User: The target is a bacterial VapC family toxin from a type II toxin-antitoxin system: MVFIDTDVLSIFAKIQRLPLLFSIFNEDPINISAAVENELQAGVSKGFDFAQDIMVLHSQGRIATYYPTAVYHQFMTTLPWTLGSGERESMAICKRLSAIFVSNERRVKHHCRENGVDCVNLAEILRALWELGILLQADVRNIITEIRTKDNLKFRTTDSIFKS
The starting nanobody is: QVQLVETGGGLVQPGGSLRLSCTASGFNFYFRTMNWVRQAPGKGLEWLSLIERFGSSTSYADSVKGRFTISRDNAKNTLYLQMNSLQPDDTAVYFCARALTSYEEGGLENLDHWGQGTQVTVSS

Backbone model:
Amino acid sequence: MVFIDTDVLSIFAKIQRLPLLFSIFNEDPINISAAVENELQAGVSKGFDFAQDIMVLHSQGRIATYYPTAVYHQFMTTLPWTLGSGERESMAICKRLSAIFVSNERRVKHHCRENGVDCVNLAEILRALWELGILLQADVRNIITEIRTKDNLKFRTTDSIFKS
Amino acid sequence: QVQLVETGGGLVQPGGSLRLSCTASGFNFYFRTMNWVRQAPGKGLEWLSLIERFGSSTSYADSVKGRFTISRDNAKNTLYLQMNSLQPDDTAVYFCARALTSYEEGGLENLDHWGQGTQVTVSS
């Protein structure tokens, strides 16, 4: 199972490439936590097109919301309060289910490692696109340009994406 | 449903070579650290090697370092173990196993799914 954070969903929605997430993880539906759904609903209420595009997939059953039980809430209290509640909720779910948590926040990846939660970031997704043969390296370079333009995300280096 | 299927075991003379394969299904193989483990007759489980998701980092038990090479083909969902310079003490059932997390931790504690194993027999 794969659980995707708002930051990665929004990046792929803004470049109009949400279908690549289904191809990369070979999963339908892909999952979000209840907290991530609440963030997206707030984005829809603020009129953000990327949030609306994601929620269309949710309404089609392509994105499924997972609601944690009391056991997950107990684990969440052991996580740093400097993490958002959605990040803690998603980490708790992923630890219990042995699921992959997809997030591009550096602090999230650090805490995932410390708590035995498997984390995948944006650079790893971009690398997988060409290593799995879904896209050519040239196509992935074009995607990086689109992300820089439409999401203002800065890439310090692309070495982890393209070099062995 | 997670499945791991080992193949390539058999009988080999001392000094010989074998290549084991493990085909994975029912999970996202690309993003998982994969391991090899063995159990010799009358002995406990011995962790041998791991390889991380991109193949960029590997680790080996001292008993096999320099003789065994772990590799993966992510497009084919297949894990490999190339075994060279085989000795009678390498006689065992060999298992592939999936790591619970992607972090580098050799040993048996971080393994959540196992194959059924393939027999390797090294005898003159």
């Amino acid at each position: 199972m794969v659980f995707i954070d708002t930051d990665v969903l929004s990046i792929f929605a803004k470049i109009q490439r949400l279908p690549l997430l289904f191809s990369i993880f070979n999963e339908d539906p892909i999952n979000i936590s209840a907290a991530v759904e609440n963030e997206l609903q707030a984005g829809v209420s603020k009129g953000f097109d990327f949030a609306q595009d994601i929620m269309v997939l949710h309404s089609q059953g392509r994105i499924a919301t997972y609601y944690p039980t009391a056991v997950y809430h107990q684990f969440m209290t052991t996580l740093p309060w400097t993490l958002g509640s959605g990040e803690r909720e998603s980490m708790a779910i992923c630890k219990r289910l042995s699921a992959i948590f997809v997030s591009n926040e550096r602090r999230v990846k650090h805490h995932c490692r410390e708590n035995g939660v498997d984390c995948v970031n944006l650079a790893e997704i971009l690398r997988a696109l060409w290593e799995l043969g879904i896209l050519l390296q040239a196509d992935v370079r074009n995607i990086i340009t689109e992300i820089r333009t439409k999401d203002n995300l800065k890439f310090r280096t692309t070495d982890s994406i393209f070099k062995s | 449903q997670v499945q791991l299927v080992e193949t390539g075991g058999g009988l080999v003379q001392p000094g010989g070579s074998l290549r084991l394969s493990c085909t994975a299904s029912g999970f996202n193989f690309y993003f998982r650290t994969m391991n090899w483990v063995r159990q010799a007759p009358g002995k406990g489980l011995e962790w041998l090697s791991l390889i991380e998701r991109f193949g960029s980092s590997t680790s080996y038990a001292d008993s096999v370092k320099g003789r065994f090479t772990i590799s993966r083909d992510n497009a084919k969902n297949t894990l490999y173990l190339q075994m060279n310079s085989l000795q009678p003490d390498d006689t065992a059932v060999y298992f592939c196993a999936r790591a619970l997390t992607s972090y580098e931790e050799g040993g048996l504690e971080n393994l959540d799914h196992w194959g059924q194993g393939t027999q390797v027999t090294v005898s003159s």
Where do they meet?

Reply: Binder CDR1 covers a hydrophobic patch formed by target I24, F25, V120, A128 and L132. CDR2 faces the target's acidic D118 and E124, while CDR3 lies along target S98 and the stretch from C112 to D118. All structures and binding changes here are a model's predictions, not experimental observations.

User: What do R53W and F54S do?

Reply: In CDR2, R53 forms salt bridges with target D118 and E124 and hydrogen-bonds to the C119 backbone; F54 rests against target E124 and R127. Predicted binding is reduced. W53 lies against target E124, but S54 has no lasting contact. Losing polar bonds and packing together probably explains the decline.

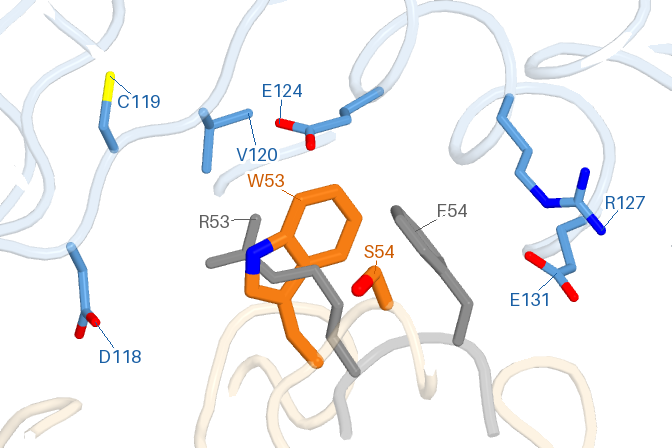
R53W and F54S near target D118, E124 and R127, with old side chains gray, new ones orange and target residues blue. Each close-up shows one of several predicted models, with close polar atoms joined by dashes; only those that persist from model to model count as bonds in the text.

User: And F31M with Y103E?

Reply: F31 sits among target I24, F25, V120 and A128. In CDR3, Y103 contacts target C112, R113, G116 and V117. Computed binding goes down. The model cannot place this variant reliably, so contacts offer no explanation.

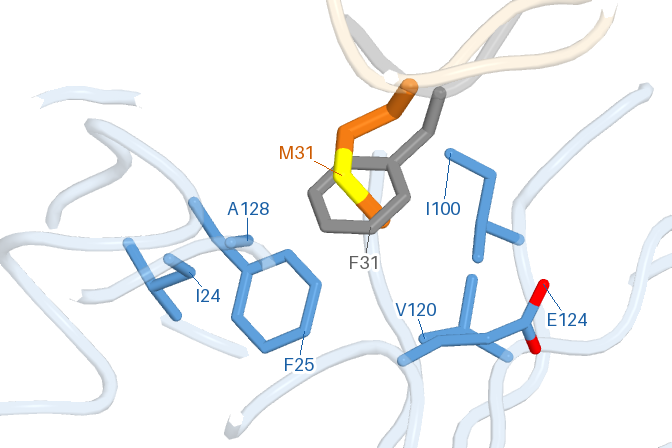
F31M near target I24, F25, V120 and A128.

User: How about R53K with Y103N?

Reply: These replace the arginine bridging target D118 and E124 and the tyrosine beside target R113. Predicted binding is essentially unchanged, and the starting design remains the baseline. K53 keeps only the bond to the target C119 backbone, and N103 has no stable partner. Apparently the salt bridges and the ring are dispensable here.

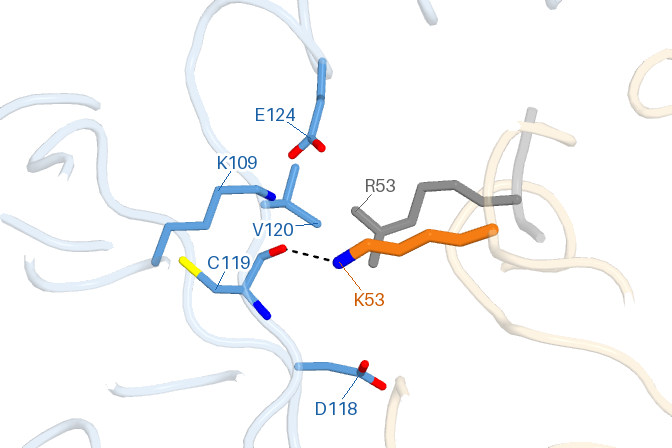
R53K near target D118, C119 and E124.

User: What about S102G with Y103P?

Reply: S102 hydrogen-bonds to target D118, and Y103 to the target V117 backbone. The pair is predicted to be tolerated, but is not kept. Neither new residue holds a contact, and binder T101 leaves target G116, suggesting that this part of CDR3 contributes little at this stage.

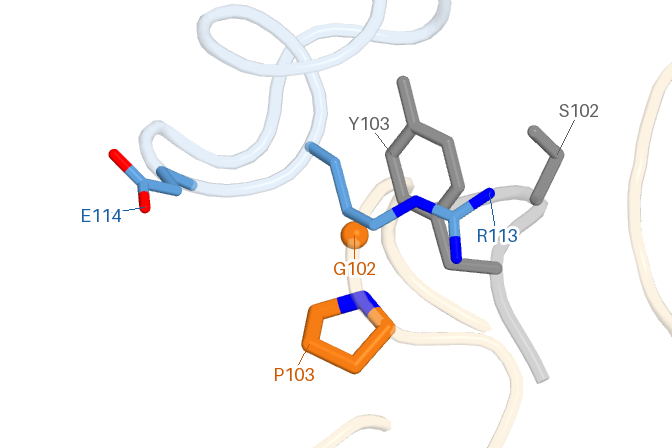
S102G and Y103P with target R113 and E114, the old binder overlaid on the new pose.

User: And N28S with Y103K?

Reply: In CDR1, N28 hydrogen-bonds to the target F25 backbone; Y103 lies against target C112 and R113. Computed binding stays about level, so the baseline stands. K103 finds no partner, while S28 preserves the backbone bond, for which a small hydroxyl seems sufficient.

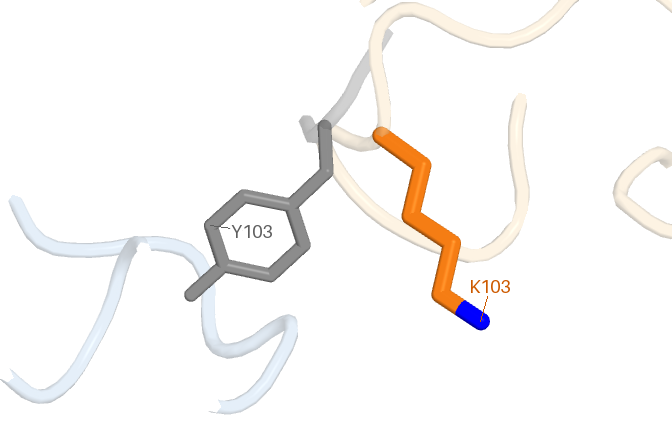
Y103K, with the old binder overlaid on the new pose.

User: What happens with Y30K and Y103R?

Reply: In CDR1, Y30 lies on target A128, E131 and L132 and hydrogen-bonds to E131; Y103 adjoins target R113. There is a large predicted loss, with no dependable structure. Since position 103 accepts lysine, removing the Y30 ring from the target helix is the likelier cause, though this trial does not isolate it.

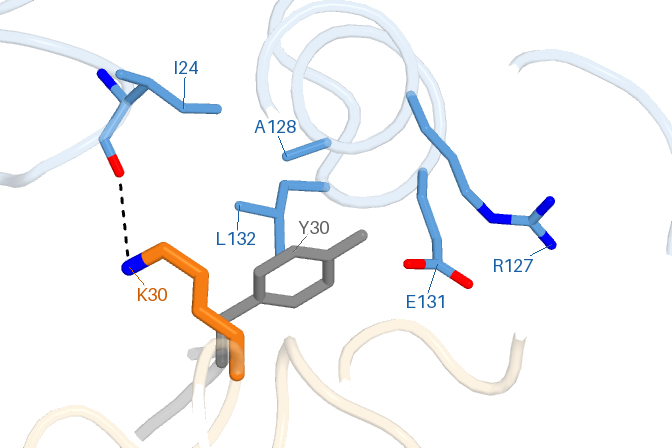
Y30K near target A128, E131 and L132.

User: How do N28S and G55E fare?

Reply: N28 bonds to the target F25 backbone, while G55 in CDR2 has no regular contact. Predicted binding is improved, and both mutations enter the baseline. S28 keeps the bond and also packs against target F25. The binder S102 backbone gains a bond to target D118, although R53's salt bridge to it and packing on target R127 and C112 disappear. A closer CDR1 fit may help, but neither mutation earns sole credit.

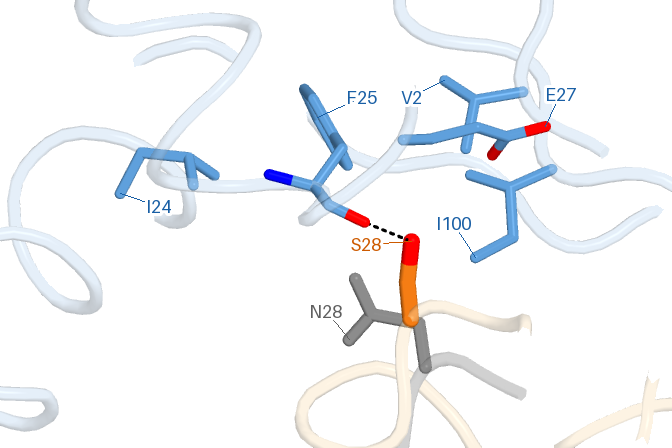
N28S near target I24, F25 and E27.

User: What about Y103D with N110T?

Reply: Y103 now touches target R113 and V117; N110 in CDR3 has no steady partner. This variant is less likely to bind, by the model. D103 forms a salt bridge with target R113, and binder R53 regains its bridge to target D118, so the new contacts do not explain the loss.

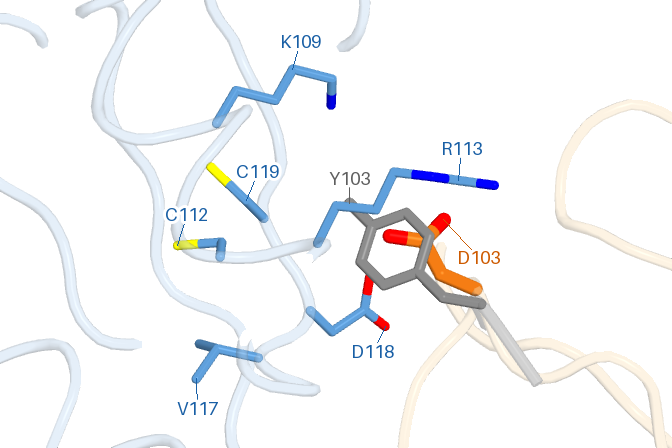
Y103D near target R113, V117 and D118.

User: And F54I with E105P?

Reply: F54 rests on target E124, and E105 in CDR3 makes no lasting contact. Computed binding goes up, and both are carried forward. I54 only grazes target E124, which binder F31 now reaches, while S28 loses its bond to target F25. Proline might stiffen CDR3 usefully, but the contacts give no clear reason.

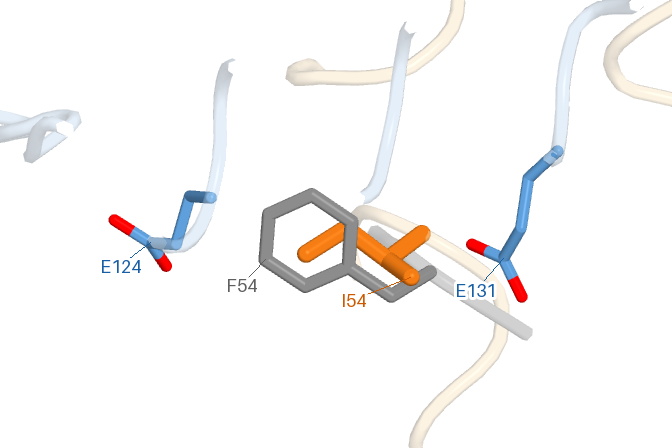
F54I near target E124 and E131.

User: What do F27S and R32D do?

Reply: In CDR1, F27 brushes target F25 and N26; R32 bonds to the target S98 backbone and lies against target I100. The pair is predicted to be severely damaging, and no reliable arrangement emerges. Aspartate may be too short to replace arginine, or serine may leave the loop poorly supported.

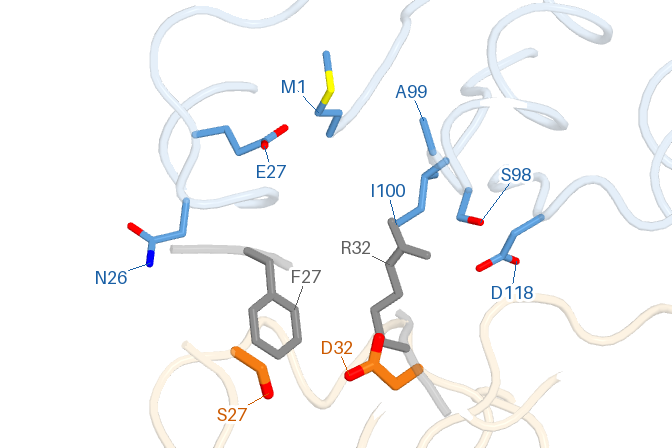
F27S and R32D near target N26, S98, I100 and D118.

User: How about F31W with L100H?

Reply: F31 contacts target F25, V120, E124 and A128, and L100 in CDR3 leans on target S98. Predicted binding is reduced. W31 adds a bond to the target I24 backbone and H100 one to target S98, but binder S28 stops packing on target F25 and R53 releases target C119. The bulkier ring may displace its neighbours, although histidine could also be responsible.

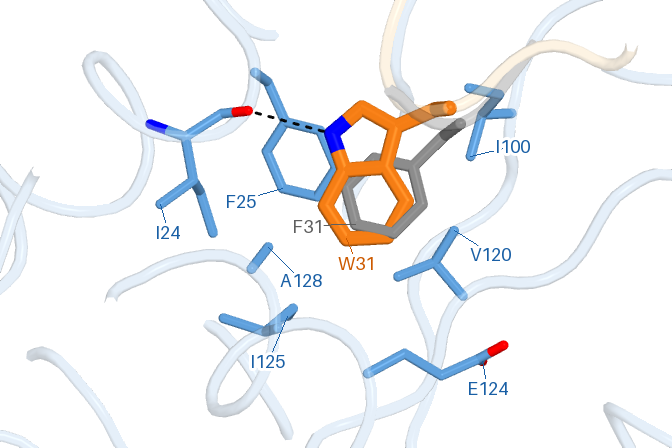
F31W near target I24, F25, I100 and V120.

User: And F27M with L100K?

Reply: F27 lightly touches target F25 and N26, while L100 rests on target S98. The result is a large predicted gain, and this becomes the baseline. The M27 backbone bonds to target N26, the binder S28 backbone pairs with that of target F25, and Y103 reaches target D118. K100 still packs against target S98. Better backbone pairing may contribute, as may positive charge near the acidic target D118.

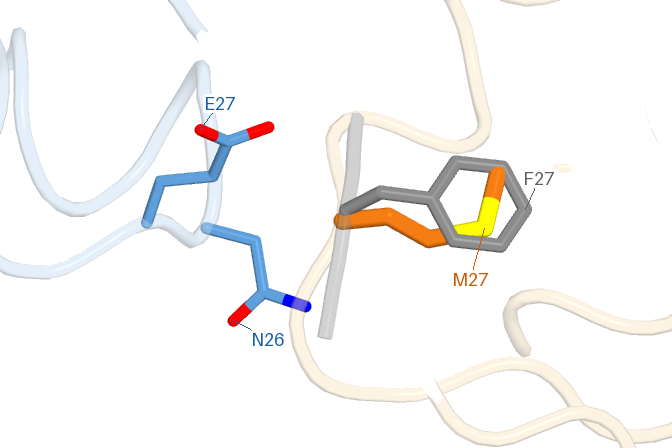
F27M near target N26 and E27.

User: What happens with K100V and T101D?

Reply: K100 lies on target S98; T101 hydrogen-bonds to target D118 and the G116 backbone. Computed binding goes down sharply. V100 scarcely reaches the target, D101 sits close to target D118, and binder Y103 loses some packing. Repulsion between the acids and loss of lysine's reach are both plausible causes.

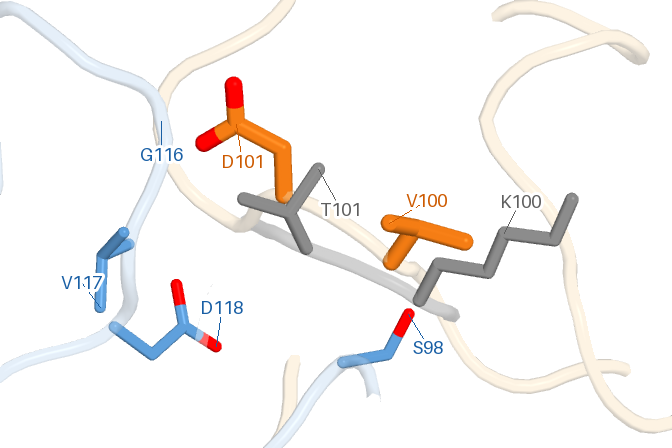
K100V and T101D near target S98, G116 and D118.

User: And K100V with Y103D?

Reply: K100 meets target S98, and Y103 spans target R113, G116, V117 and D118. Predicted binding is greatly reduced. V100 makes only glancing contact, and D103 retains just target R113. CDR3 probably suffers from thinner packing and a more negative charge near target D118.

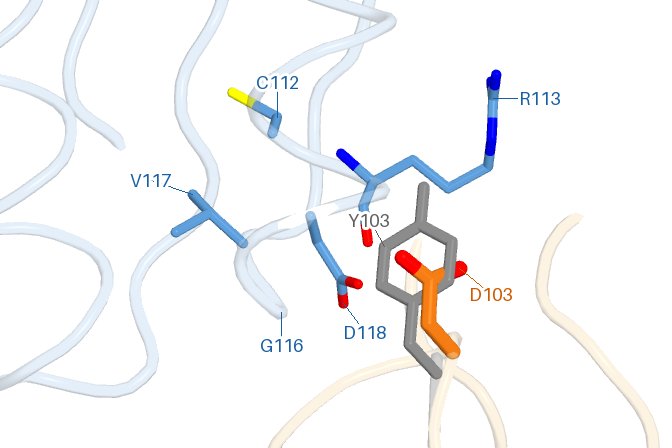
Y103D near target R113, G116, V117 and D118.

User: How do S102T and Y103I fare?

Reply: S102 bonds to target D118 through both backbone and side chain, and Y103 packs against that same aspartate. There is a predicted loss. T102 keeps both bonds and adds packing, while I103 holds target R113, G116 and V117 but loses D118. Adjacent beta-branched residues might strain the loop; the contacts alone explain little.

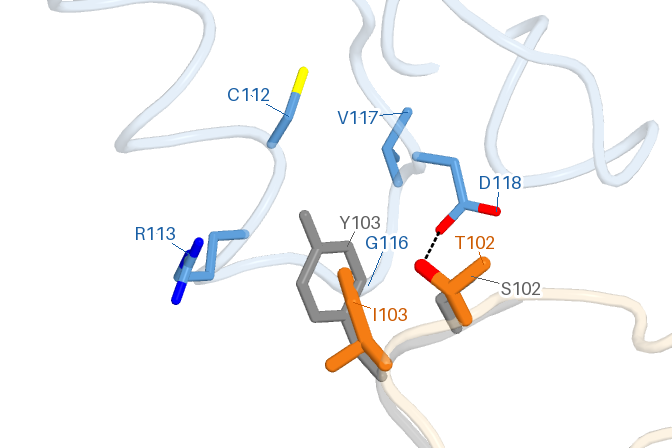
S102T and Y103I near target R113, V117 and D118.

User: What about Y30T with S102G?

Reply: Y30 covers target A128 and L132 and bonds to E131; S102 holds target D118. By the model, this variant is far less likely to bind. T30 merely skims target L132, G102 keeps only its backbone bond, and binder S28 loses its backbone pairing with target F25. Since S102G is tolerated in an earlier pairing, the missing tyrosine is the stronger suspect.

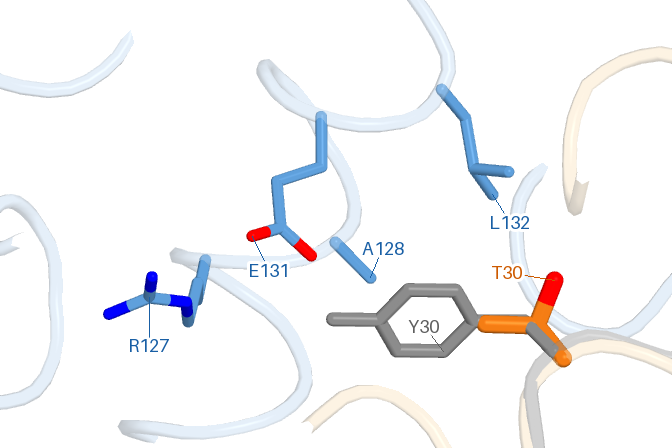
Y30T near target A128, E131 and L132.

User: And Y30H with F31S?

Reply: Together, Y30 and F31 cover the target's hydrophobic patch, from I24 and F25 to A128 and L132. Computed binding goes down steeply, and the binder's placement is uncertain. Smaller, more polar side chains presumably cannot bury that surface.

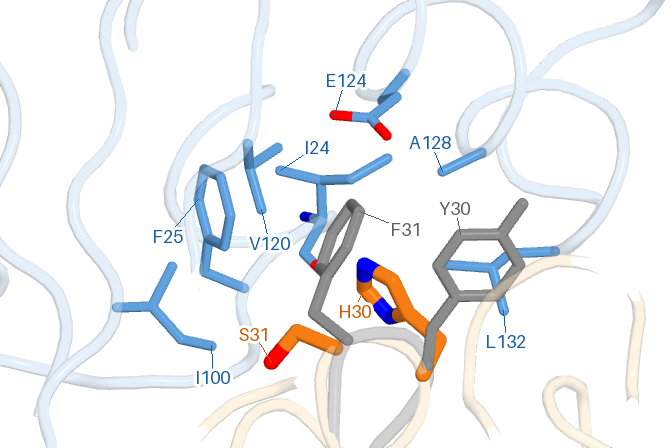
Y30H and F31S near target I24, F25, A128 and L132, the variant overlaid on the earlier design's pose.

User: What do K100I and Y103D do?

Reply: K100 touches target S98, and Y103 lies along target R113 and G116 to D118. The pair is predicted to be damaging. Binder I100 just brushes target S98 and D118, and D103 has no persistent contact, so packing and charge may again be responsible. The loss is milder than with K100V and Y103D, hinting that isoleucine suits this position better than valine.

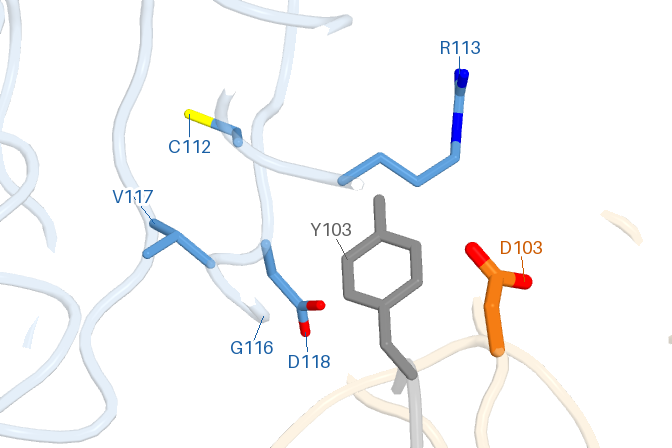
Y103D near target C112, R113, V117 and D118.

User: Which design is best overall?

Reply: It carries F27M, N28S, F54I, G55E, L100K and E105P: QVQLVETGGGLVQPGGSLRLSCTASGMSFYFRTMNWVRQAPGKGLEWLSLIERIESSTSYADSVKGRFTISRDNAKNTLYLQMNSLQPDDTAVYFCARAKTSYEPGGLENLDHWGQGTQVTVSS
Its predicted binding is greatly improved over the start, and its interface is modelled with confidence.

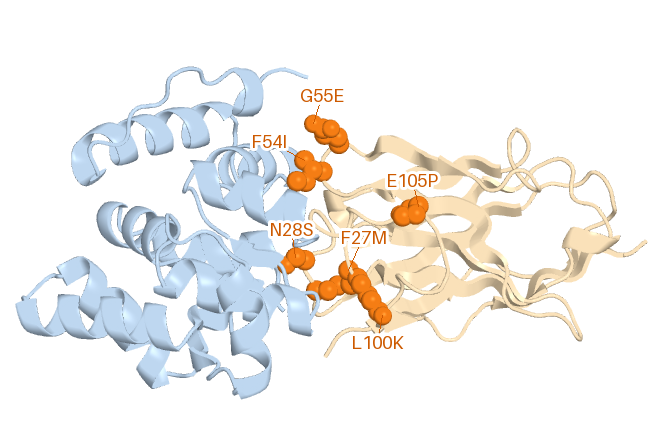
The final complex, with the target pale blue, the binder pale orange and side chains that differ from the start as orange spheres.

User: What does this target want from a binder?

Reply: The predictions favor aromatic binder residues Y30 and F31 on the hydrophobic patch, with M27 and a small S28 bonding along target F25 to E27. Long, positive side chains at binder 32 and 53 reach the target backbone at S98 and C119. In CDR3, they favor K100 against target S98 and the small hydroxyl residues T101 and S102 around target D118. Binder 54 accepts hydrophobic phenylalanine or isoleucine. Y103 adds packing, although it is replaceable in the starting design.

The predictions argue against small or polar replacements at binder 30 and 31, beta-branched residues at 100, and acids at 32, 101 or 103. Tryptophan at 31 or 53 also accompanies predicted losses. Because every trial pairs mutations, these single-position preferences remain inferences.